The target was an Hpt domain-containing protein from Clostridia, and the sequence used may represent a single domain of it. Hpt domains generally relay phosphoryl groups through a histidine in bacterial signaling.

Target sequence: MEKETMLSLERLGVDTESALARFMNNGALYEKFLRRFVQDQNYAALTEAVREGRVQDAFAAAHTLKGVSANLSLTRLTESVSEVVEALRAGDLEAARALMPAVEEAYREITAFLRELPA

The site was a largely helical surface on which target F23, M24, L29, F33, V68 and L72 formed a nonpolar patch, with polar residues such as R22, K32, R36, D40, H63, K66 and N71 around it. The binder was a helical miniprotein of 90 residues.

Starting binder sequence: MSFEDLLLKLIDHVFKNTDDPDLLDGQLALTVQQFDDKEELVKFMLRMADKVSKFEGAKEYLKFAEYLAEKRLSPEDAEIVKKRARKYYQ

Predicted complex (target, then binder):
């Protein structure tokens, strides 16, 4: 992984040190997983389930998105979606809806960057 | 080293270095995301079960493989993986 790419990730709040340790200090492996994250379906599933009031489906999608983002050390997304997970665990759909704009911002920010990475 | 061998090492590394269920569940989802083709995912899951069974501590990795199959595969494919994994518990 190029130094410039790593610095850009850090400016987006990614904990690259933690991520590299988890990925066996293999920057190419970590980058491969990051590139695949653009295809993650859990954010879309979460937004649809919240919109439709499907609390259990929303919880499953949010919980998975939290775990995926945590493994990639996408700290802003992990922290924002973790709040949604806790609201949905409590069955509080209105609280979850209020928290979704922060998740959307974090998700759009990182996925926009990842889509722009050269092949 | 093949990409599949590298995936197995990654799974082993994460399993040995955390017991956080969120990180473990997330690694399962990430593993699935590495495959565009369901047939290739099923082949990987079967190879994982066979390869892991040959190492000490294989039972914990077979439980991980079985859990992944149940959570991420169709019922039909999951049964194939679970059946393979279960023969190594005995």
């Amino acid at each position: 992984m190029e130094k410039e790419t790593m610095l850009s990730l850090e400016r987006l709040g990614v904990d690259t040190e933690s991520a590299l340790a988890r990925f066996m200090n293999n920057g190419a492996l970590y980058e491969k997983f990051l590139r695949r994250f653009v295809q993650d379906q859990n954010y879309a599933a979460l937004t649809e389930a919240v919109r439709e009031g499907r609390v259990q489906d929303a919880f499953a999608a949010a919980h998975t998105l939290k775990g995926v983002s945590a493994n990639l050390s996408l700290t802003r997304l992990t922290e924002s979606v973790s709040e949604v997970v806790e609201a949905l665990r409590a069955g509080d759909l209105e609280a979850a809806r209020a928290l979704m704009p922060a998740v959307e911002e974090a998700y759009r920010e990182i996925t926009a960057f990842l889509r722009e990475l050269p092949a | 080293m093949s990409f599949e061998d590298l995936l197995l090492k990654l799974i082993d590394h994460v399993f040995k270095n955390t017991d956080d269920p969120d990180l473990l569940d997330g690694q399962l989802a990430l593993t699935v995301q590495q495959f565009d083709d369901k047939e290739e995912l099923v082949k990987f899951m079967l190879r994982m079960a066979d390869k892991v069974s040959k190492f000490e501590g294989a039972k914990e990795y077979l439980k991980f493989a079985e859990y992944l199959a149940e959570k991420r595969l169709s019922p039909e494919d999951a049964e194939i993986v679970k059946k393979r994994a279960r023969k190594y518990y005995q």

All structures and binding outcomes described here were computed from models of the binder with its target, and none was measured. In the starting model, binder helix 1 lay over the stretch from target A21 to F33. Helix 2 ran from target H63 and K66, past N71, to R36 and D40, and binder D36 in the following loop formed a salt bridge with target R36. Every replacement was made in the binder, and each mutant was compared with the baseline, the best design up to that point.

The P21K+A29I mutant was predicted to bind more tightly than the starting design and became the baseline. In helix 2, binder A29 had only grazed target T64 and V68, whereas the larger isoleucine rested against both. Position 21 made no steady target contact as proline or lysine, and the salt bridge from binder D22 to target K66 was lost. Added nonpolar contact or removal of a helix proline could have helped, but the two were not separated.

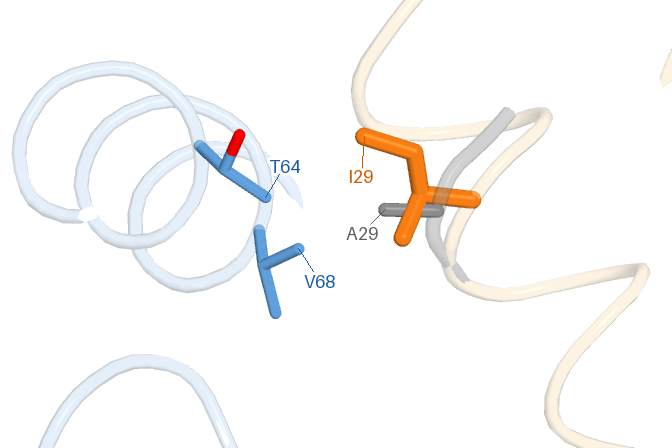
A29I beside target T64 and V68, with the old side chain in gray, the new one in orange and target residues in blue, as in all close-ups. The close-ups each come from a single predicted structure, whose polar contacts are dashed; the text goes by what most predictions agree on, which may be fewer bonds.

F3L was computed to be unfavorable and was not retained. Both side chains at this helix 1 position touched target K32, and the mutant even recovered the bridge from binder D22 to target K66, so the contacts did not explain the result.

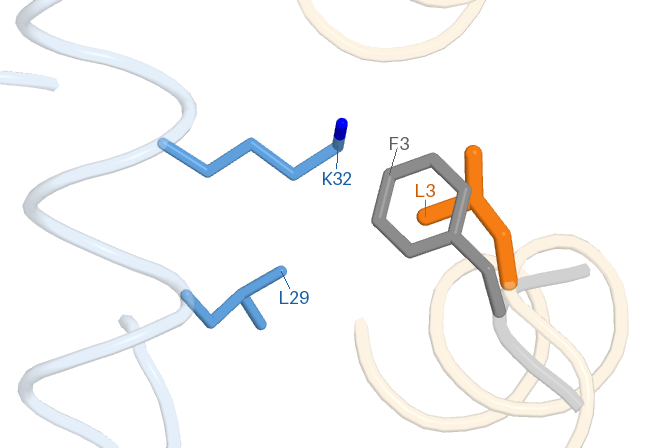
F3L with target L29 and K32.

L6F+I29Q was predicted to bind much more weakly and was discarded. Binder L6 in helix 1 had touched only target L29, while phenylalanine also reached target F23, M24, N26 and F33. Glutamine at position 29 kept contact with target T64 but lost V68. The ring may have crowded the interface, or the polar amide may have suited its nonpolar surroundings poorly. In either case, a wider set of contacts did not mean a better design.

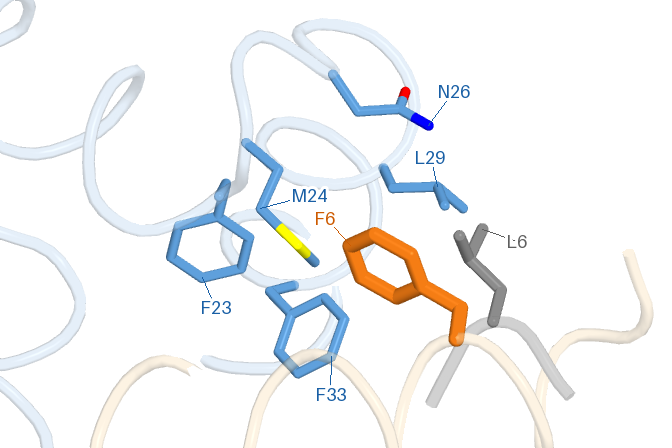
L6F among target F23, M24, N26, L29 and F33.

Q27L alone was computed to be favorable and joined P21K and A29I in the baseline. The glutamine in helix 2 had skimmed target F23, F33 and N71, and leucine settled against N71. Binder V14 also met target R22, and binder D22 regained its bridge to target K66. Removing an amide that made no hydrogen bond to the target, close to the nonpolar patch, was a plausible source of the gain.

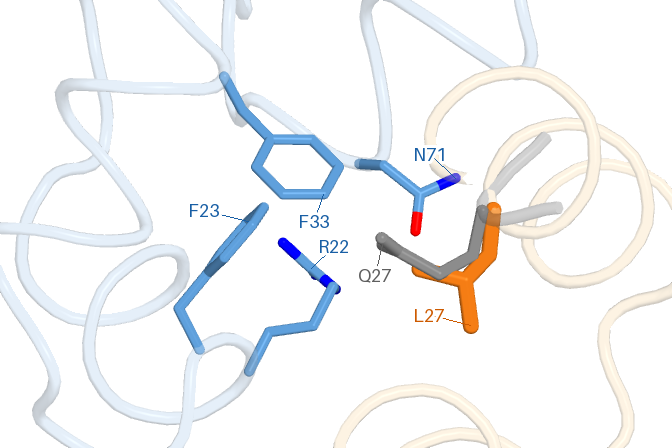
Q27L with target R22, F23, F33 and N71.

With K9W, the binder was predicted to bind more weakly, and the baseline stood. Lysine and tryptophan at this helix 1 position both lay against target M24. The bulky indole found no additional partner, although the contacts showed no clear reason for a penalty.

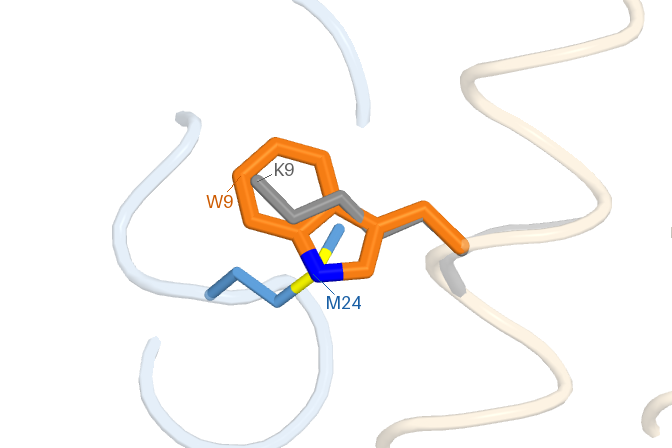
K9W beside target M24.

D5E+H13F left predicted binding about the same and was not adopted. Position 5 had no steady target contact with either acid. At position 13 in helix 1, phenylalanine preserved the contacts with target R22 and M24 but could not reproduce the hydrogen bond from histidine to the backbone of target A21. That bond therefore appeared dispensable, at least with a ring still in place.

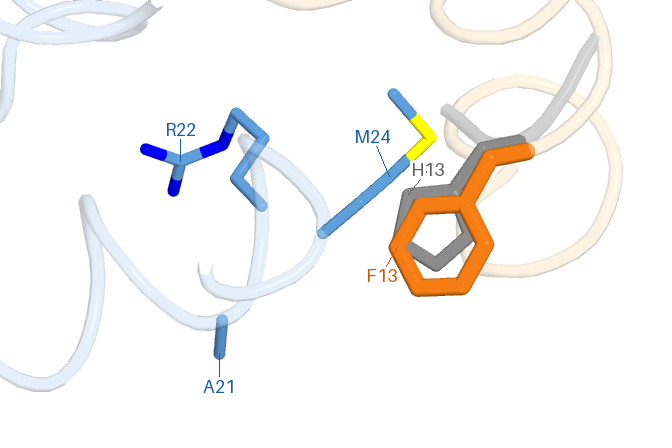
H13F with target A21, R22 and M24.

L6V+H13I+L23T was computed to be strongly unfavorable and was rejected. Valine at position 6 still touched target L29, but isoleucine at position 13 kept only target M24, losing R22 and the bond to A21. In helix 2, threonine at position 23 retained the backbone hydrogen bond to target N71 without leucine's side-chain contacts with target A70 and N71. Binder L10 also lost target M24. All three new residues were β-branched, which can strain helices, but the cost could not be assigned to any one.

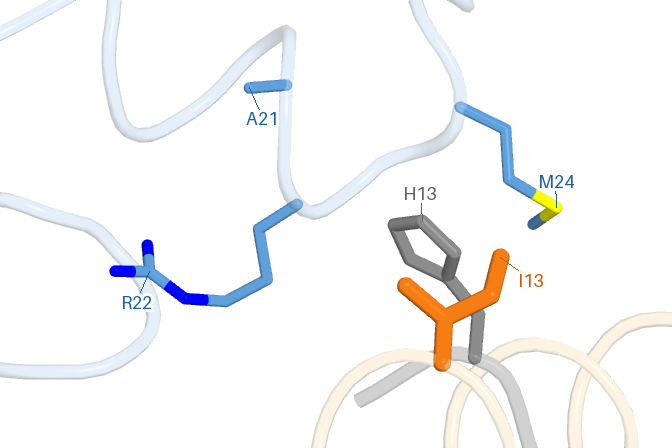
H13I with target A21, R22 and M24.

L23S+G26T was computed to be roughly neutral, so the baseline was kept. Serine likewise preserved only the backbone bond to target N71. Binder G26 had made just glancing contact, whereas threonine sat against target G67 and hydrogen-bonded to N71. Elsewhere, binder L27 lost target N71 and the bridge to target K66 disappeared. The new interactions may have offset these losses, or the leucine at position 23 may have contributed little.

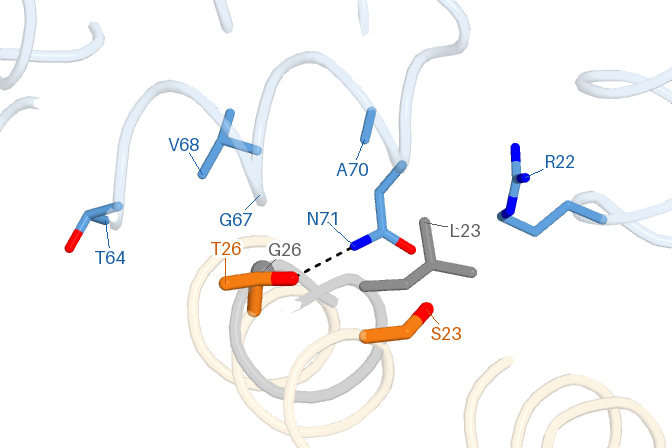
L23S and G26T near target G67, A70 and N71.

The helix 2 mutant D22S+L30F+Q33R was predicted to bind more weakly and was set aside. Serine gave up the hydrogen bond to target H63 and the salt bridge to target K66. Phenylalanine at position 30 kept target F33, V68 and L72, exchanging N71 for R36 and F37, while binder I29 lost target V68. Arginine at position 33 turned a hydrogen bond with target D40 into a salt bridge. The new charge pair did not rescue a combination that may have suffered from the missing acid or the larger ring.

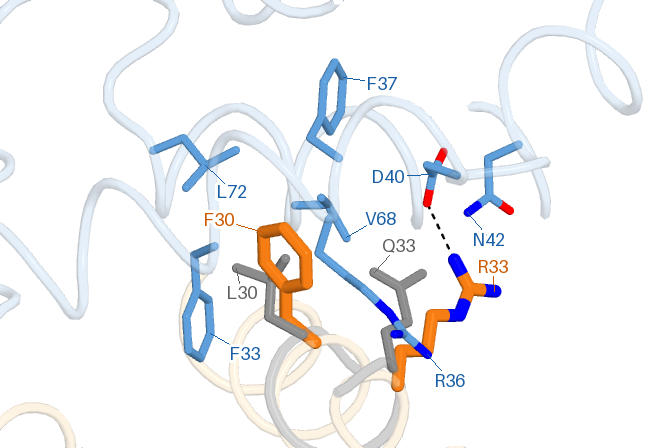
L30F and Q33R with target F33, R36, F37, D40, V68 and L72.

L28Q made essentially no difference to predicted binding and was not kept. Although position 28 belonged to helix 2, neither residue made steady contact with the target, consistent with its indifference to this change in polarity.

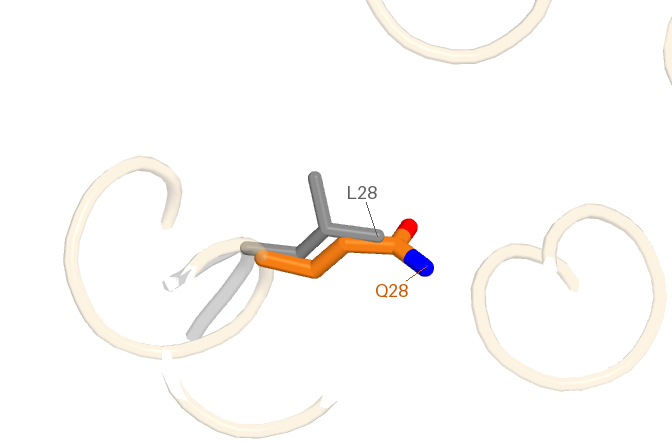
L28Q, with no target residue close enough to be drawn.

A49V, too, was computed to be about neutral and was left out. This helix 3 position lay away from the interface, and the added bulk of valine created no target contact.

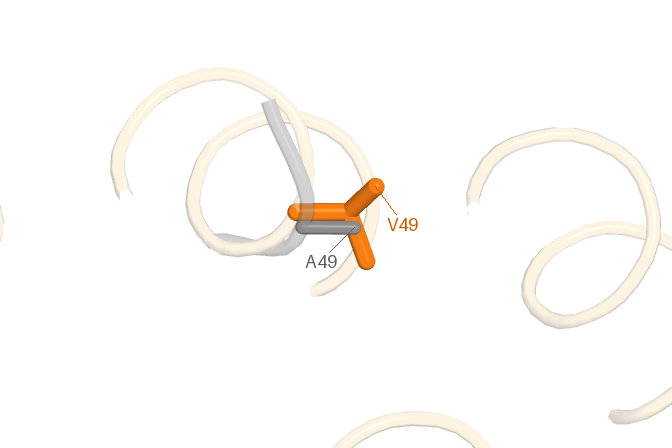
A49V, with no target residue within drawing range.

F3L+I29A+F55Y was predicted to bind more tightly and became the baseline, with P21K and Q27L retained. Leucine at position 3 only brushed target K32, the restored alanine only brushed target T64 and V68, and loop position 55 had no steady target contact before or after. The gains lay elsewhere: binder D25 took over the hydrogen bond to target H63 from binder D22, and binder F64 in helix 4 came against the same histidine. A smaller residue at position 29 may have let the binder settle differently, but no replacement was isolated. F3L had been unfavorable alone, and the result showed that isoleucine at position 29 was not essential.

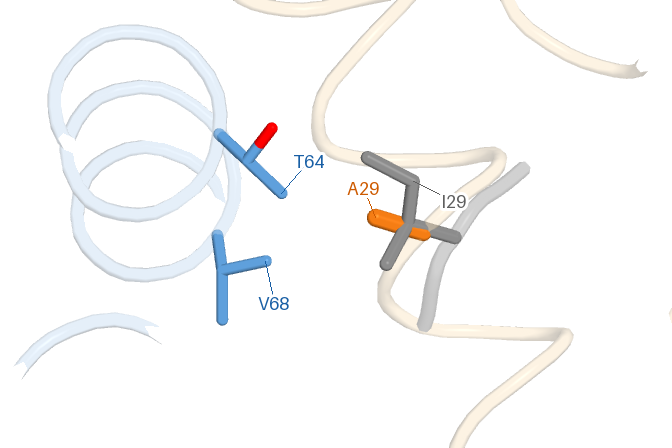
I29A beside target T64 and V68.

L10W+G26L+Q34W was computed to be strongly unfavorable and was discarded. In the baseline, binder L10 had touched target F23, M24 and F33, binder G26 had lain close to target G67, V68 and N71, and binder Q34 had met target F33 and R36. The mutant could not be placed on the target with confidence, so its contacts were unknown. Enlarging three interface residues together may have exceeded the available space.

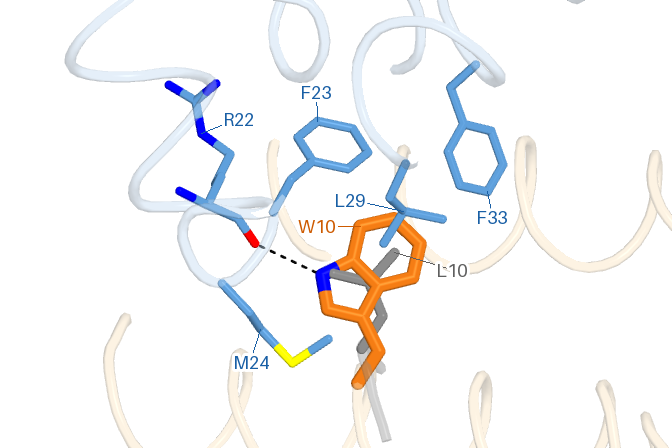
L10W with target R22, F23, M24, L29 and F33.

Predicted binding was about unchanged by L27I, which was not adopted. Isoleucine lay against target N71 as leucine had, suggesting that the exact branching of this side chain mattered little.

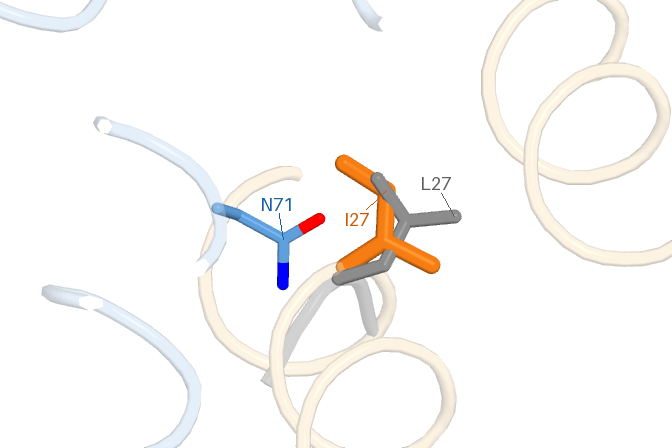
L27I beside target N71.

L7F+D36E was computed to be neither favorable nor unfavorable, and the baseline remained. Phenylalanine in helix 1 kept leucine's contact with target F33, and the longer acid kept the salt bridge to target R36. Binder R72 came near that same arginine, a potentially repulsive pairing, but both replacements preserved the roles of the original residues.

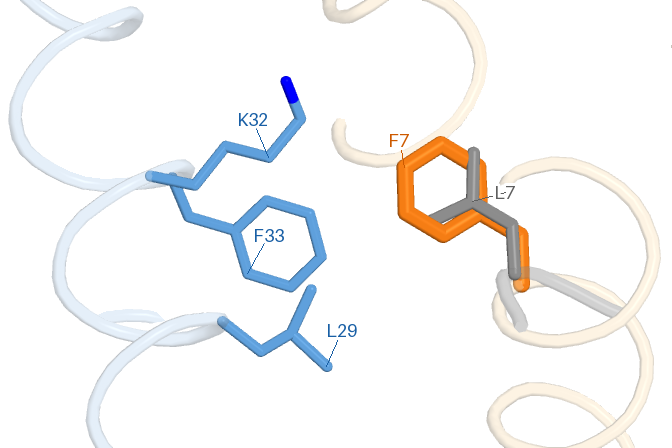
L7F with target L29, K32 and F33.

D25L+L30A+Y67K was predicted to bind about as well as the baseline and was not carried forward. Leucine at position 25 lost the hydrogen bond to target H63, which binder D22 resumed. Alanine at position 30 kept target F33 and met V68 but lost F23, N71 and L72. In helix 4, lysine at position 67 lost target A60, and binder F64 left target H63 and T64. The exchange between aspartates may have compensated in part, but the contacts did not explain why so much loss was tolerated.

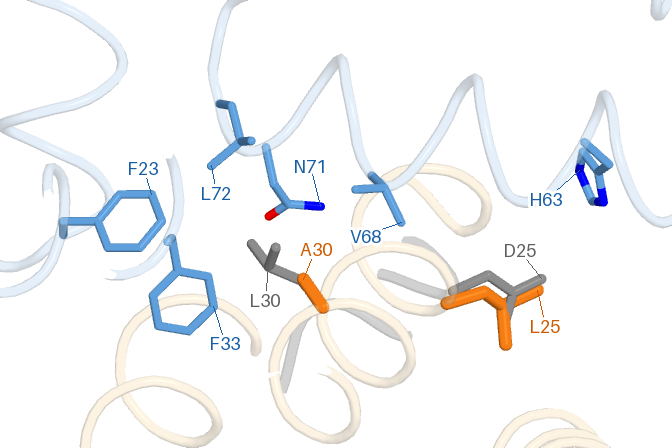
D25L and L30A with target F23, F33, H63, V68, N71 and L72.

For L6M+L27T+Y67F, the computed effect was again about neutral, and the baseline was retained. Flexible methionine kept the contact with target L29, and phenylalanine kept that with target A60 without the tyrosine hydroxyl. Threonine at position 27 hydrogen-bonded to target N71, suggesting that a polar residue could serve there when it found a partner.

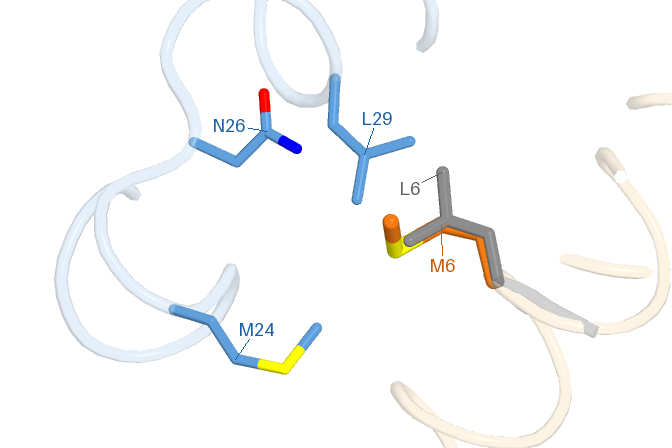
L6M with target M24, N26 and L29.

K9Y left predicted binding essentially unchanged and was not adopted. Tyrosine lay against target M24 as lysine had, while binder H13 lost its bond to target A21. The earlier result with tryptophan, on a different baseline, therefore did not seem to reflect a general intolerance of aromatic residues at this position.

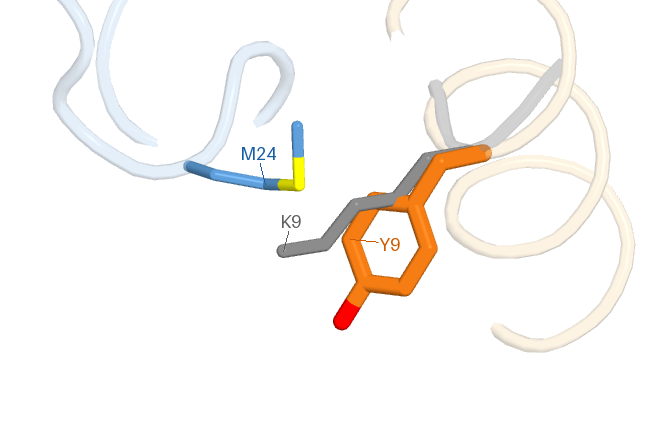
K9Y beside target M24.

The best design overall was the baseline established by F3L+I29A+F55Y. It differed from the start by F3L+P21K+Q27L+F55Y, position 29 having returned to alanine. It was predicted to bind much more tightly than the starting design, and its interface was modeled with confidence.

Final binder sequence: MSLEDLLLKLIDHVFKNTDDKDLLDGLLALTVQQFDDKEELVKFMLRMADKVSKYEGAKEYLKFAEYLAEKRLSPEDAEIVKKRARKYYQ

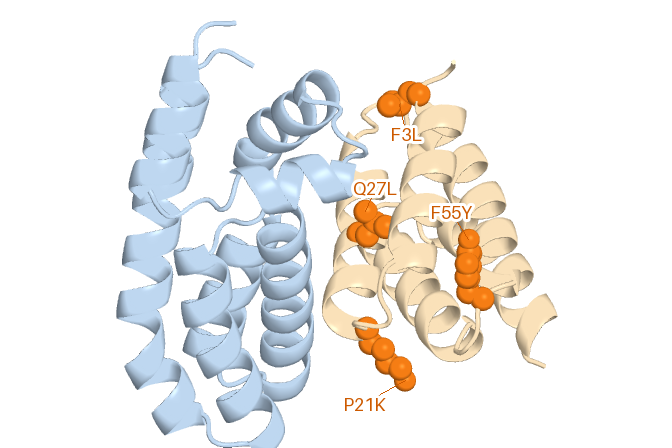
The final complex, with the target in pale blue, the binder in pale orange and side chains that differ from the start as orange spheres.

Overall, the predictions favored a binder that covered target F23, M24, L29, F33 and L72 with moderately sized nonpolar side chains, supplied by binder L6, L7, L10 and L30. Methionine at position 6, phenylalanine at 7 and alanine at 30 were tolerated in combinations. Leucine at binder position 27, against target N71, was the only replacement shown to be favorable alone, and isoleucine or a hydrogen-bonding threonine appeared comparable. A ring at binder position 13 suited target R22 and M24, and the backbone of binder position 23 bonded to target N71 with every side chain tried. Around the edge, the favored design placed binder D22 and D25 by target K66 and H63, Q33 by target D40, Q34 by target F33 and R36, and an acid at position 36 opposite target R36. Binder F64 and Y67 added aromatic contact with target H63, T64 and A60.

The predictions argued against tryptophan at binder position 9, against enlarging positions 10, 26 and 34 together, and against β-branched residues at 6, 13 and 23 together. Phenylalanine at 6 or 30, glutamine at 29 and loss of the acid at 22 also warranted caution, although each appeared only within an unfavorable combination. The models favored a good fit of the binder as a whole over added bulk or extra contacts.